Q: The target is a PRELI/MSF1 domain-containing protein from Aspergillus: MRVFSSTCTFDYSWEEVSAANWRKYCPWNDKSTHVVAVDTLSRAVDADTGVLRTERLITCNQSVPQWVLSLFGGSATSHVYEVSYVDPVSKKVTMCSTNLTWSNVLNVKETVIYQPSPSNPSSTTDFNQEAKITALCGGWQKIKNKVEEASVERFSQNAKKGREGFEAVLEMSRRVFSEQRELESNTLQS

The starting minibinder is: EKFFSPDELKDEIRKRLRKFIKKSNSKNNPKNISKEDFIEIVELLLELYQKKTSAEEYQEGAQLAKTLAEIFPKSNSEYKEIFKLIIFIFFFFS

The predicted pose of the binder on its target:
């Protein structure tokens, strides 16, 4: 097992980030052409805590040569299971995901947490990301260790691109909101 | 490191694969790839996997992994499992 960890701060409020995060497959959609379905399996609010728990199944269609399909039992479809928690009291969003497809070959467990930054909680949001990657297929521990290391490095590169894409969505959302307020102000003045 | 660029890595992998193909065709040499030779090629493929920045370079690396699979002894389950893991990361974890 190898662990990737990353932290950053977005110059956007938790409200902005949490709203954009419900659309996060749009930030991933610049590179998530493989996502073909997102199904909500359950959604419930804990009556005592107010925490919203949502389970989703993300379906991806992989474009791979037929010889690859033969190695893995003939399916190009993959599934990711995601559980999210939105705590409105603490303003904490937690996202936990794992691959279901081929998890006996390579398992990836990801946890993402969004919280207001203590230094500027009304305007900035802390992002904390952890991924645990385990190679389960293969007999040679040296090769399994190297696969995990390479996979963590690749995950790190993709996570960086994903954060850049998410920040671009946040910027676009803020600009559109600004333009809408400007249009409404001009209408009232007329 | 001596092999920094994706092109240098691909060339070294091709060189090793050609050498193994020649050994498997020789009357004086069994068709088996040694464990050490296999590990070295896999390590170079993993280094290439980490360095690639374009879809084209990624596909070239995956094609080299396929070539390794085609010369791989089918009867050895350990090699088969390692090959599945390498192909998985190139096509499903990218």

Where do they meet?

A: The binder's second and fourth helices cover a largely hydrophobic site. Helix 2 follows the target from Trp140 through Ile143 and Val147 to Arg154, while helix 4 also reaches the target's Trp67, Phe72, Val105 and Cys137. All structures and effects here come from prediction, with no binding measured.

Q: Each round alters the parent, the best design so far. The first change is L85Q, in helix 4, where leucine touches the target's Val105, Ala135, Cys137 and Val147. Is it a predicted improvement or regression?

A: A regression. Glutamine hydrogen-bonds to the Val105 backbone but loses Ala135. One bond probably cannot repay putting an amide in such nonpolar surroundings.

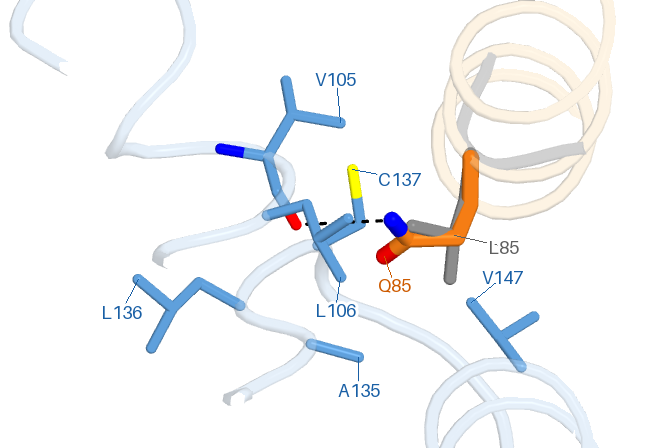
L85Q near the target's Val105, Ala135, Cys137 and Val147, with the old side chain gray, the new one orange and target residues blue. These views use one predicted model apiece and draw its polar contacts as dashes; only those that persist from model to model count as bonds in the text.

Q: In helix 4, Glu78 hydrogen-bonds to the target's Trp140. Does E78D strengthen the modelled hold?

A: No, it stays roughly where it was. The shorter aspartate touches Trp140 without the bond, which suggests that bond contributes little.

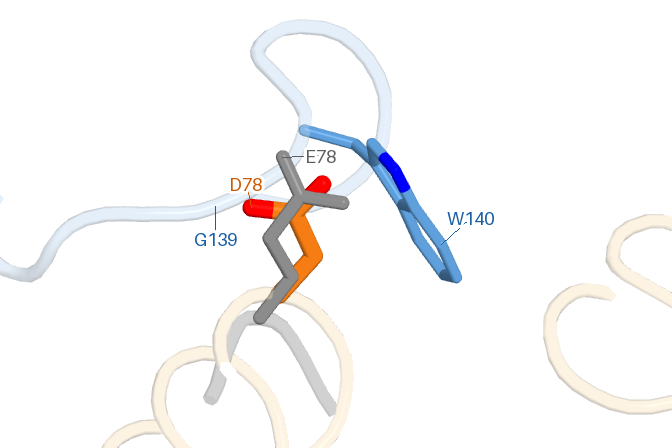
E78D beside the target's Gly139 and Trp140.

Q: One turn along, Glu81 rests against the target's Cys137 and Gly138. Does E81N make the predicted association less stable?

A: No, stability is about the same. Asparagine makes no lasting contact, but the binder's Ile82 picks up Cys137 and Leu85 reaches the target's Leu106, perhaps compensating.

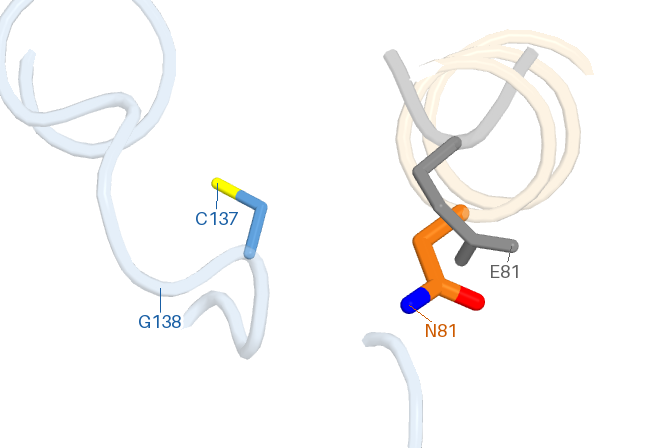
E81N beside the target's Cys137 and Gly138.

Q: Lys84, also in helix 4, lies against the target's Phe72. Would K84W be expected to mature affinity?

A: No, it erodes predicted affinity. Tryptophan still touches Phe72, and the binder's Tyr58 gains a hydrogen bond to the target's Arg154. These contacts don't explain the loss.

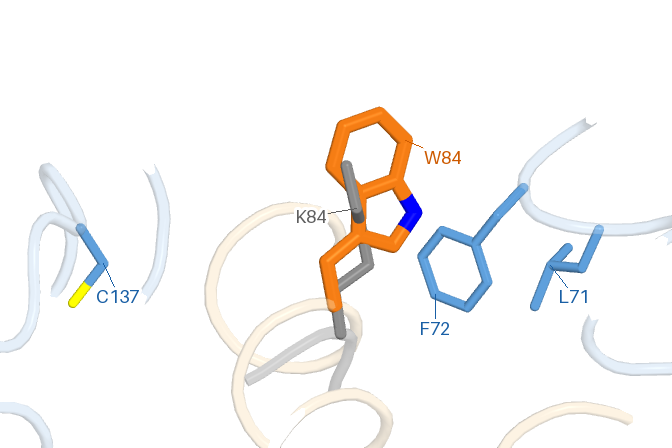
K84W near the target's Leu71, Phe72 and Cys137.

Q: In helix 2, Leu46 sits against the target's Lys146 and Val147. Is L46Y a predicted improvement or regression?

A: A large regression. The complex can no longer be placed reliably, so its contacts are uncertain. The ring may be too bulky to fit between the helices.

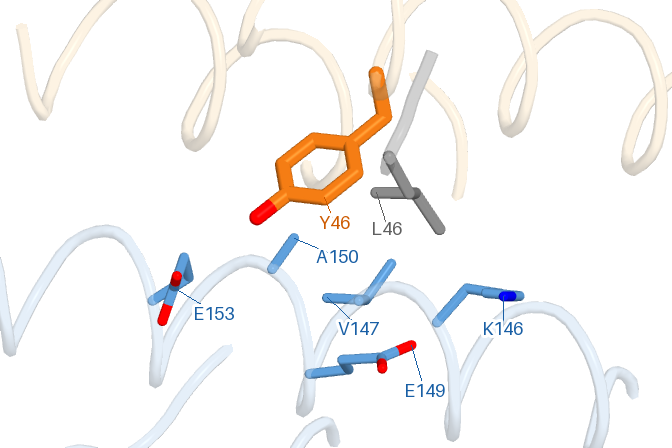
L46Y near the target's Lys146, Val147 and Ala150.

Q: Ile82, in helix 4, touches the target's Trp140 and Ile143. Does I82K strengthen computed binding?

A: No, it gets weaker. Lysine keeps both neighbors and hydrogen-bonds to the backbone of the target's Cys137 and Gly138. Holding a charge against hydrophobic residues likely costs more than those bonds return.

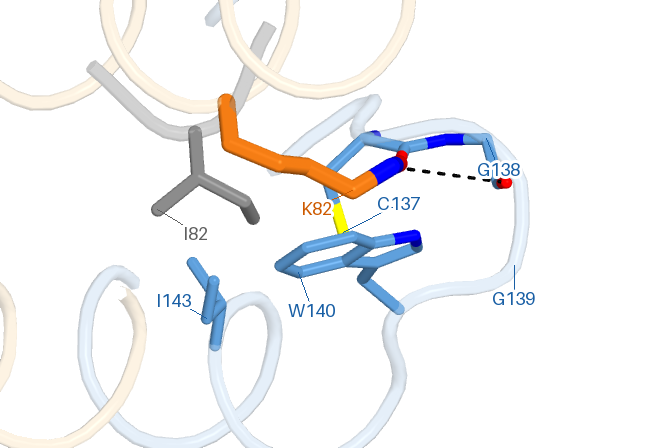
I82K near the target's Cys137, Gly138, Trp140 and Ile143.

Q: L46P replaces the leucine facing the target's Lys146 and Val147. Does it destabilize the modelled association?

A: Yes, it becomes less stable. Proline touches the same pair, but it lacks a backbone NH and probably strains helix 2.

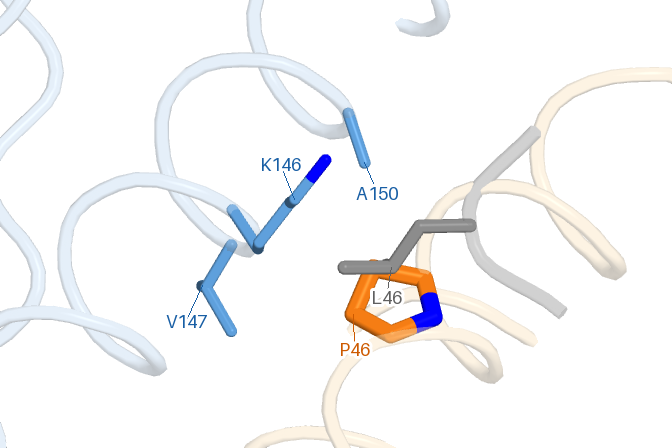
L46P beside the target's Lys146, Val147 and Ala150.

Q: Would L46I, facing that same pair, count as affinity-maturing in the predictions?

A: Yes, it matures predicted affinity and becomes the parent. Isoleucine keeps both contacts. The binder's Tyr49 and Gln50 gain hydrogen bonds to the target's Arg154 and Glu153, respectively. Its Lys52 no longer crowds the similarly charged Arg154, while Glu78 loses its earlier bond to Trp140. Branching nearer the backbone may seat the helix better without adding bulk.

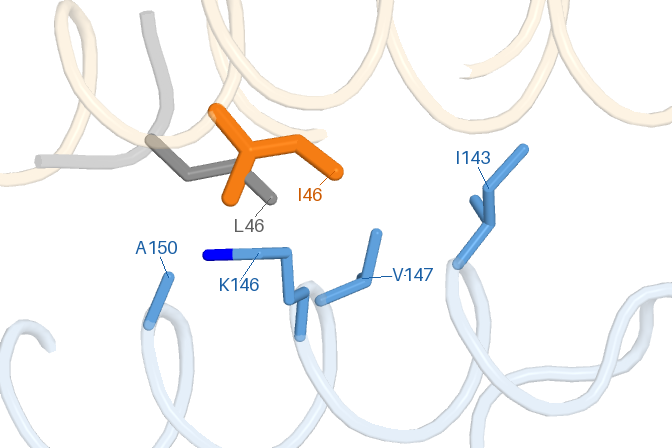
L46I among the target's Ile143, Lys146, Val147 and Ala150.

Q: In the new parent, the loop residue Lys52 only grazes the target's Arg154. Is K52R a predicted improvement or regression?

A: Neither; it performs on par. Arginine keeps the charge and is just as peripheral, which probably explains why little changes.

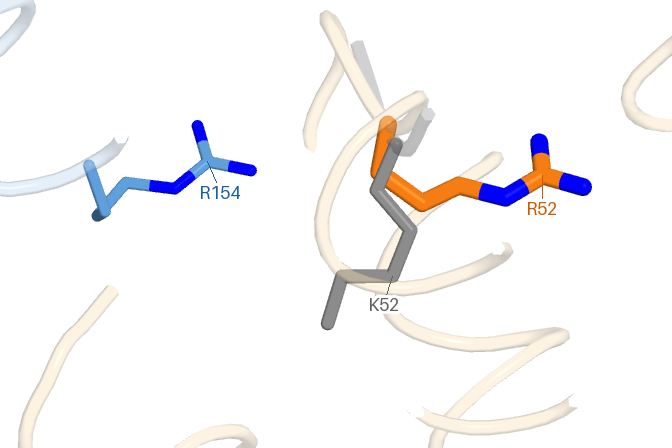
K52R near the target's Arg154.

Q: Lys66, in helix 3, leans on the target's Trp67. Does K66E tighten the modelled grip?

A: No, it stays about level. Glutamate keeps the contact and adds a hydrogen bond to Trp67. Either charge seems acceptable, perhaps because water competes for bonds here.

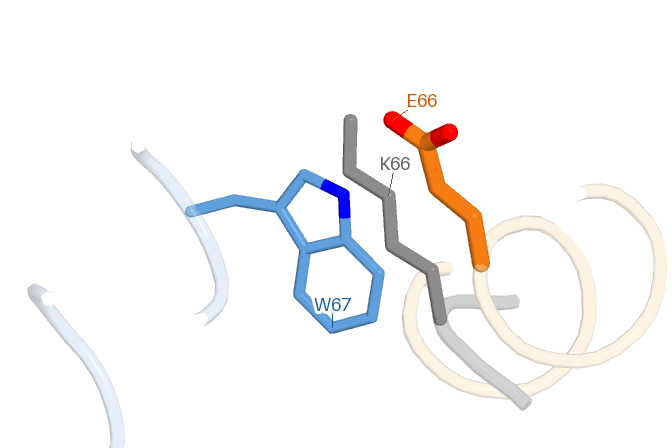
K66E beside the target's Trp67.

Q: Ile87, in helix 4, meets the target's Trp67, Val68 and Phe72. Does I87A make the predicted complex less stable?

A: Yes, stability falls. Alanine retains Val68 and Phe72 but cannot reach Trp67, likely leaving this hydrophobic patch underfilled. Farther away, the binder's Gln50 and Tyr58 lose hydrogen bonds to the target.

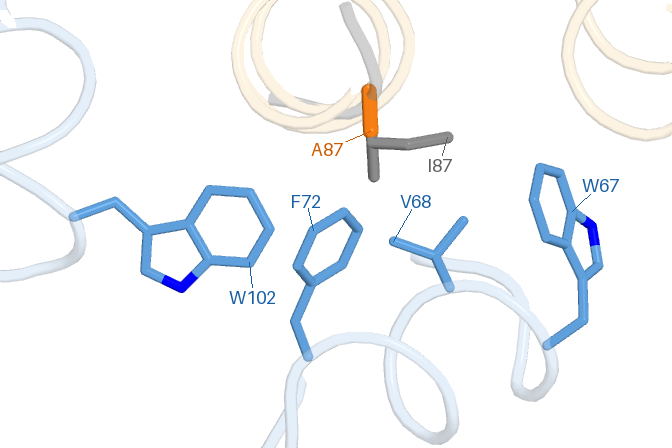
I87A near the target's Trp67, Val68 and Phe72.

Q: Leu85 now touches the target's Val105, Leu106, Ala135, Cys137 and Val147. Would L85R be expected to mature affinity?

A: No, predicted affinity erodes. Arginine bonds to the backbone of the target's Leu136 but gives up Leu106, Ala135 and Val147. As with glutamine, a polar group seems a poor substitute for hydrophobic packing.

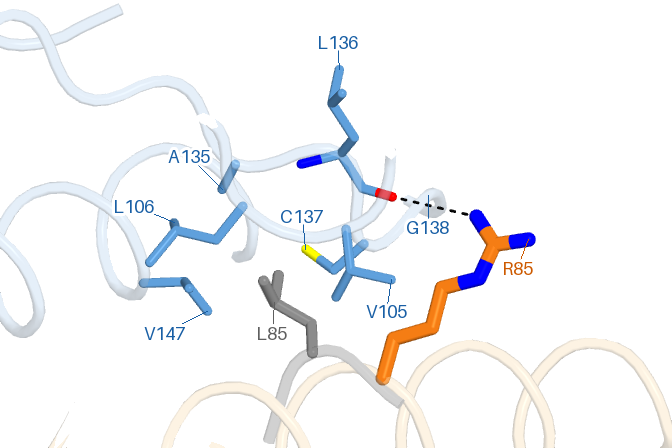
L85R near the target's Val105, Leu136, Cys137 and Val147.

Q: Ile82 currently contacts the target's Cys137, Trp140 and Ile143. Is I82L a predicted improvement or regression?

A: An improvement, and it joins L46I in the parent. Leucine keeps Trp140 and Ile143 but lets go of Cys137. The binder's Tyr49 gains a hydrogen bond to the target's Ser151, while Gln50 loses its bond to Glu153. Unlike lysine, leucine stays nonpolar, and it generally suits helices better than isoleucine, which may help.

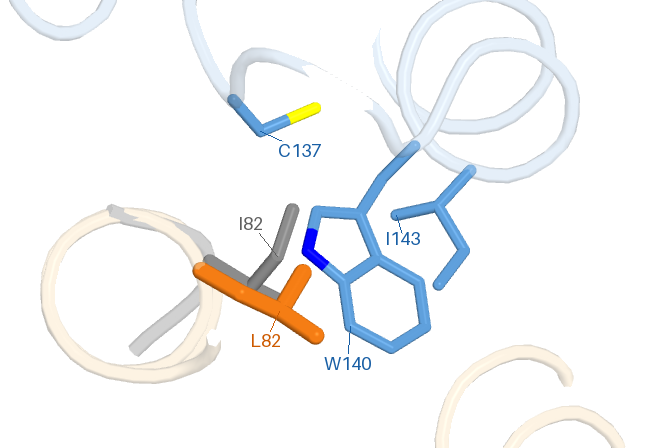
I82L near the target's Cys137, Trp140 and Ile143.

Q: Glu78 now links to the target's Trp140 through a backbone hydrogen bond. Does E78Q strengthen computed binding?

A: No, it is roughly unchanged. Glutamine keeps the bond and also rests against Trp140. Together with the aspartate result, this suggests neither charge nor exact length matters much here.

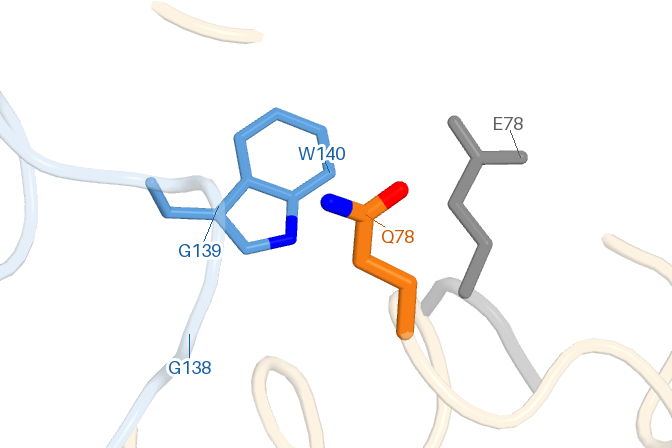
E78Q beside the target's Gly138, Gly139 and Trp140.

Q: The binder's Thr67, in helix 3, has no consistent contact with the target. Does T67L destabilize the modelled association?

A: No, stability is about the same. Leucine makes no lasting contact either, so the position probably lies outside the interface.

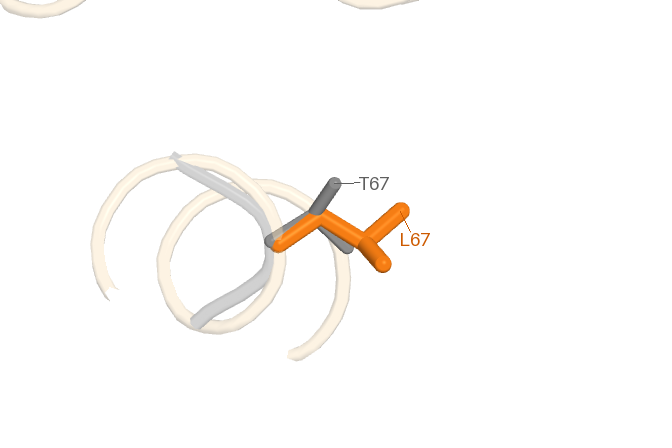
T67L, with no target residue close enough to be drawn.

Q: Which design comes out best overall?

A: The one carrying L46I and I82L. It is predicted to bind far better than the start, with a confidently modelled interface.

Its sequence is: EKFFSPDELKDEIRKRLRKFIKKSNSKNNPKNISKEDFIEIVELLIELYQKKTSAEEYQEGAQLAKTLAEIFPKSNSEYKELFKLIIFIFFFFS

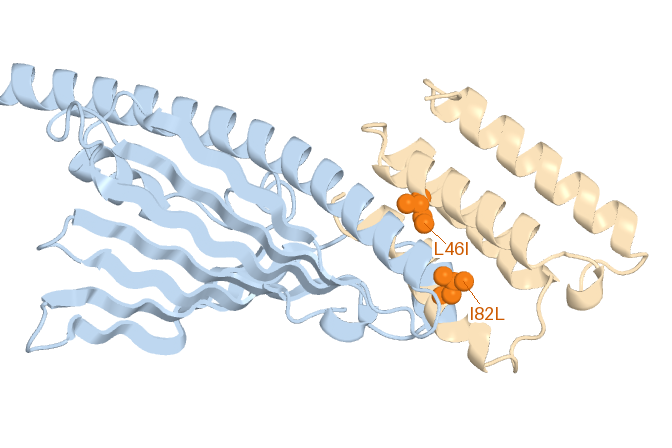
The whole final complex, with the target pale blue, the binder pale orange and the changed side chains, Ile46 and Leu82, as orange spheres.

Q: What does this target want from a binder?

A: The predictions favor well-fitted aliphatic side chains at four binder positions. These are isoleucine at 46 against the target's Lys146 and Val147, leucine at 82 against Trp140 and Ile143, leucine at 85 among Val105, Ala135, Cys137 and Val147, and isoleucine at 87 against Trp67, Val68 and Phe72.

The binder's Phe38 and Tyr79 also flank the target's Trp140, and its Phe88, Phe91, Phe92 and Phe93 extend the hydrophobic face. Its Glu43 forms a salt bridge with the target's Lys142, and its Tyr49 and Tyr58 bond to the target's Ser151 and Arg154. None of these is varied, so their individual worth is untested.

Binder positions 52, 66, 67, 78 and 81 tolerate the changes tried. The predictions disfavor tyrosine or proline at 46, tryptophan at 84, alanine at 87, and polar or charged side chains at 82 and 85, even when these add hydrogen bonds.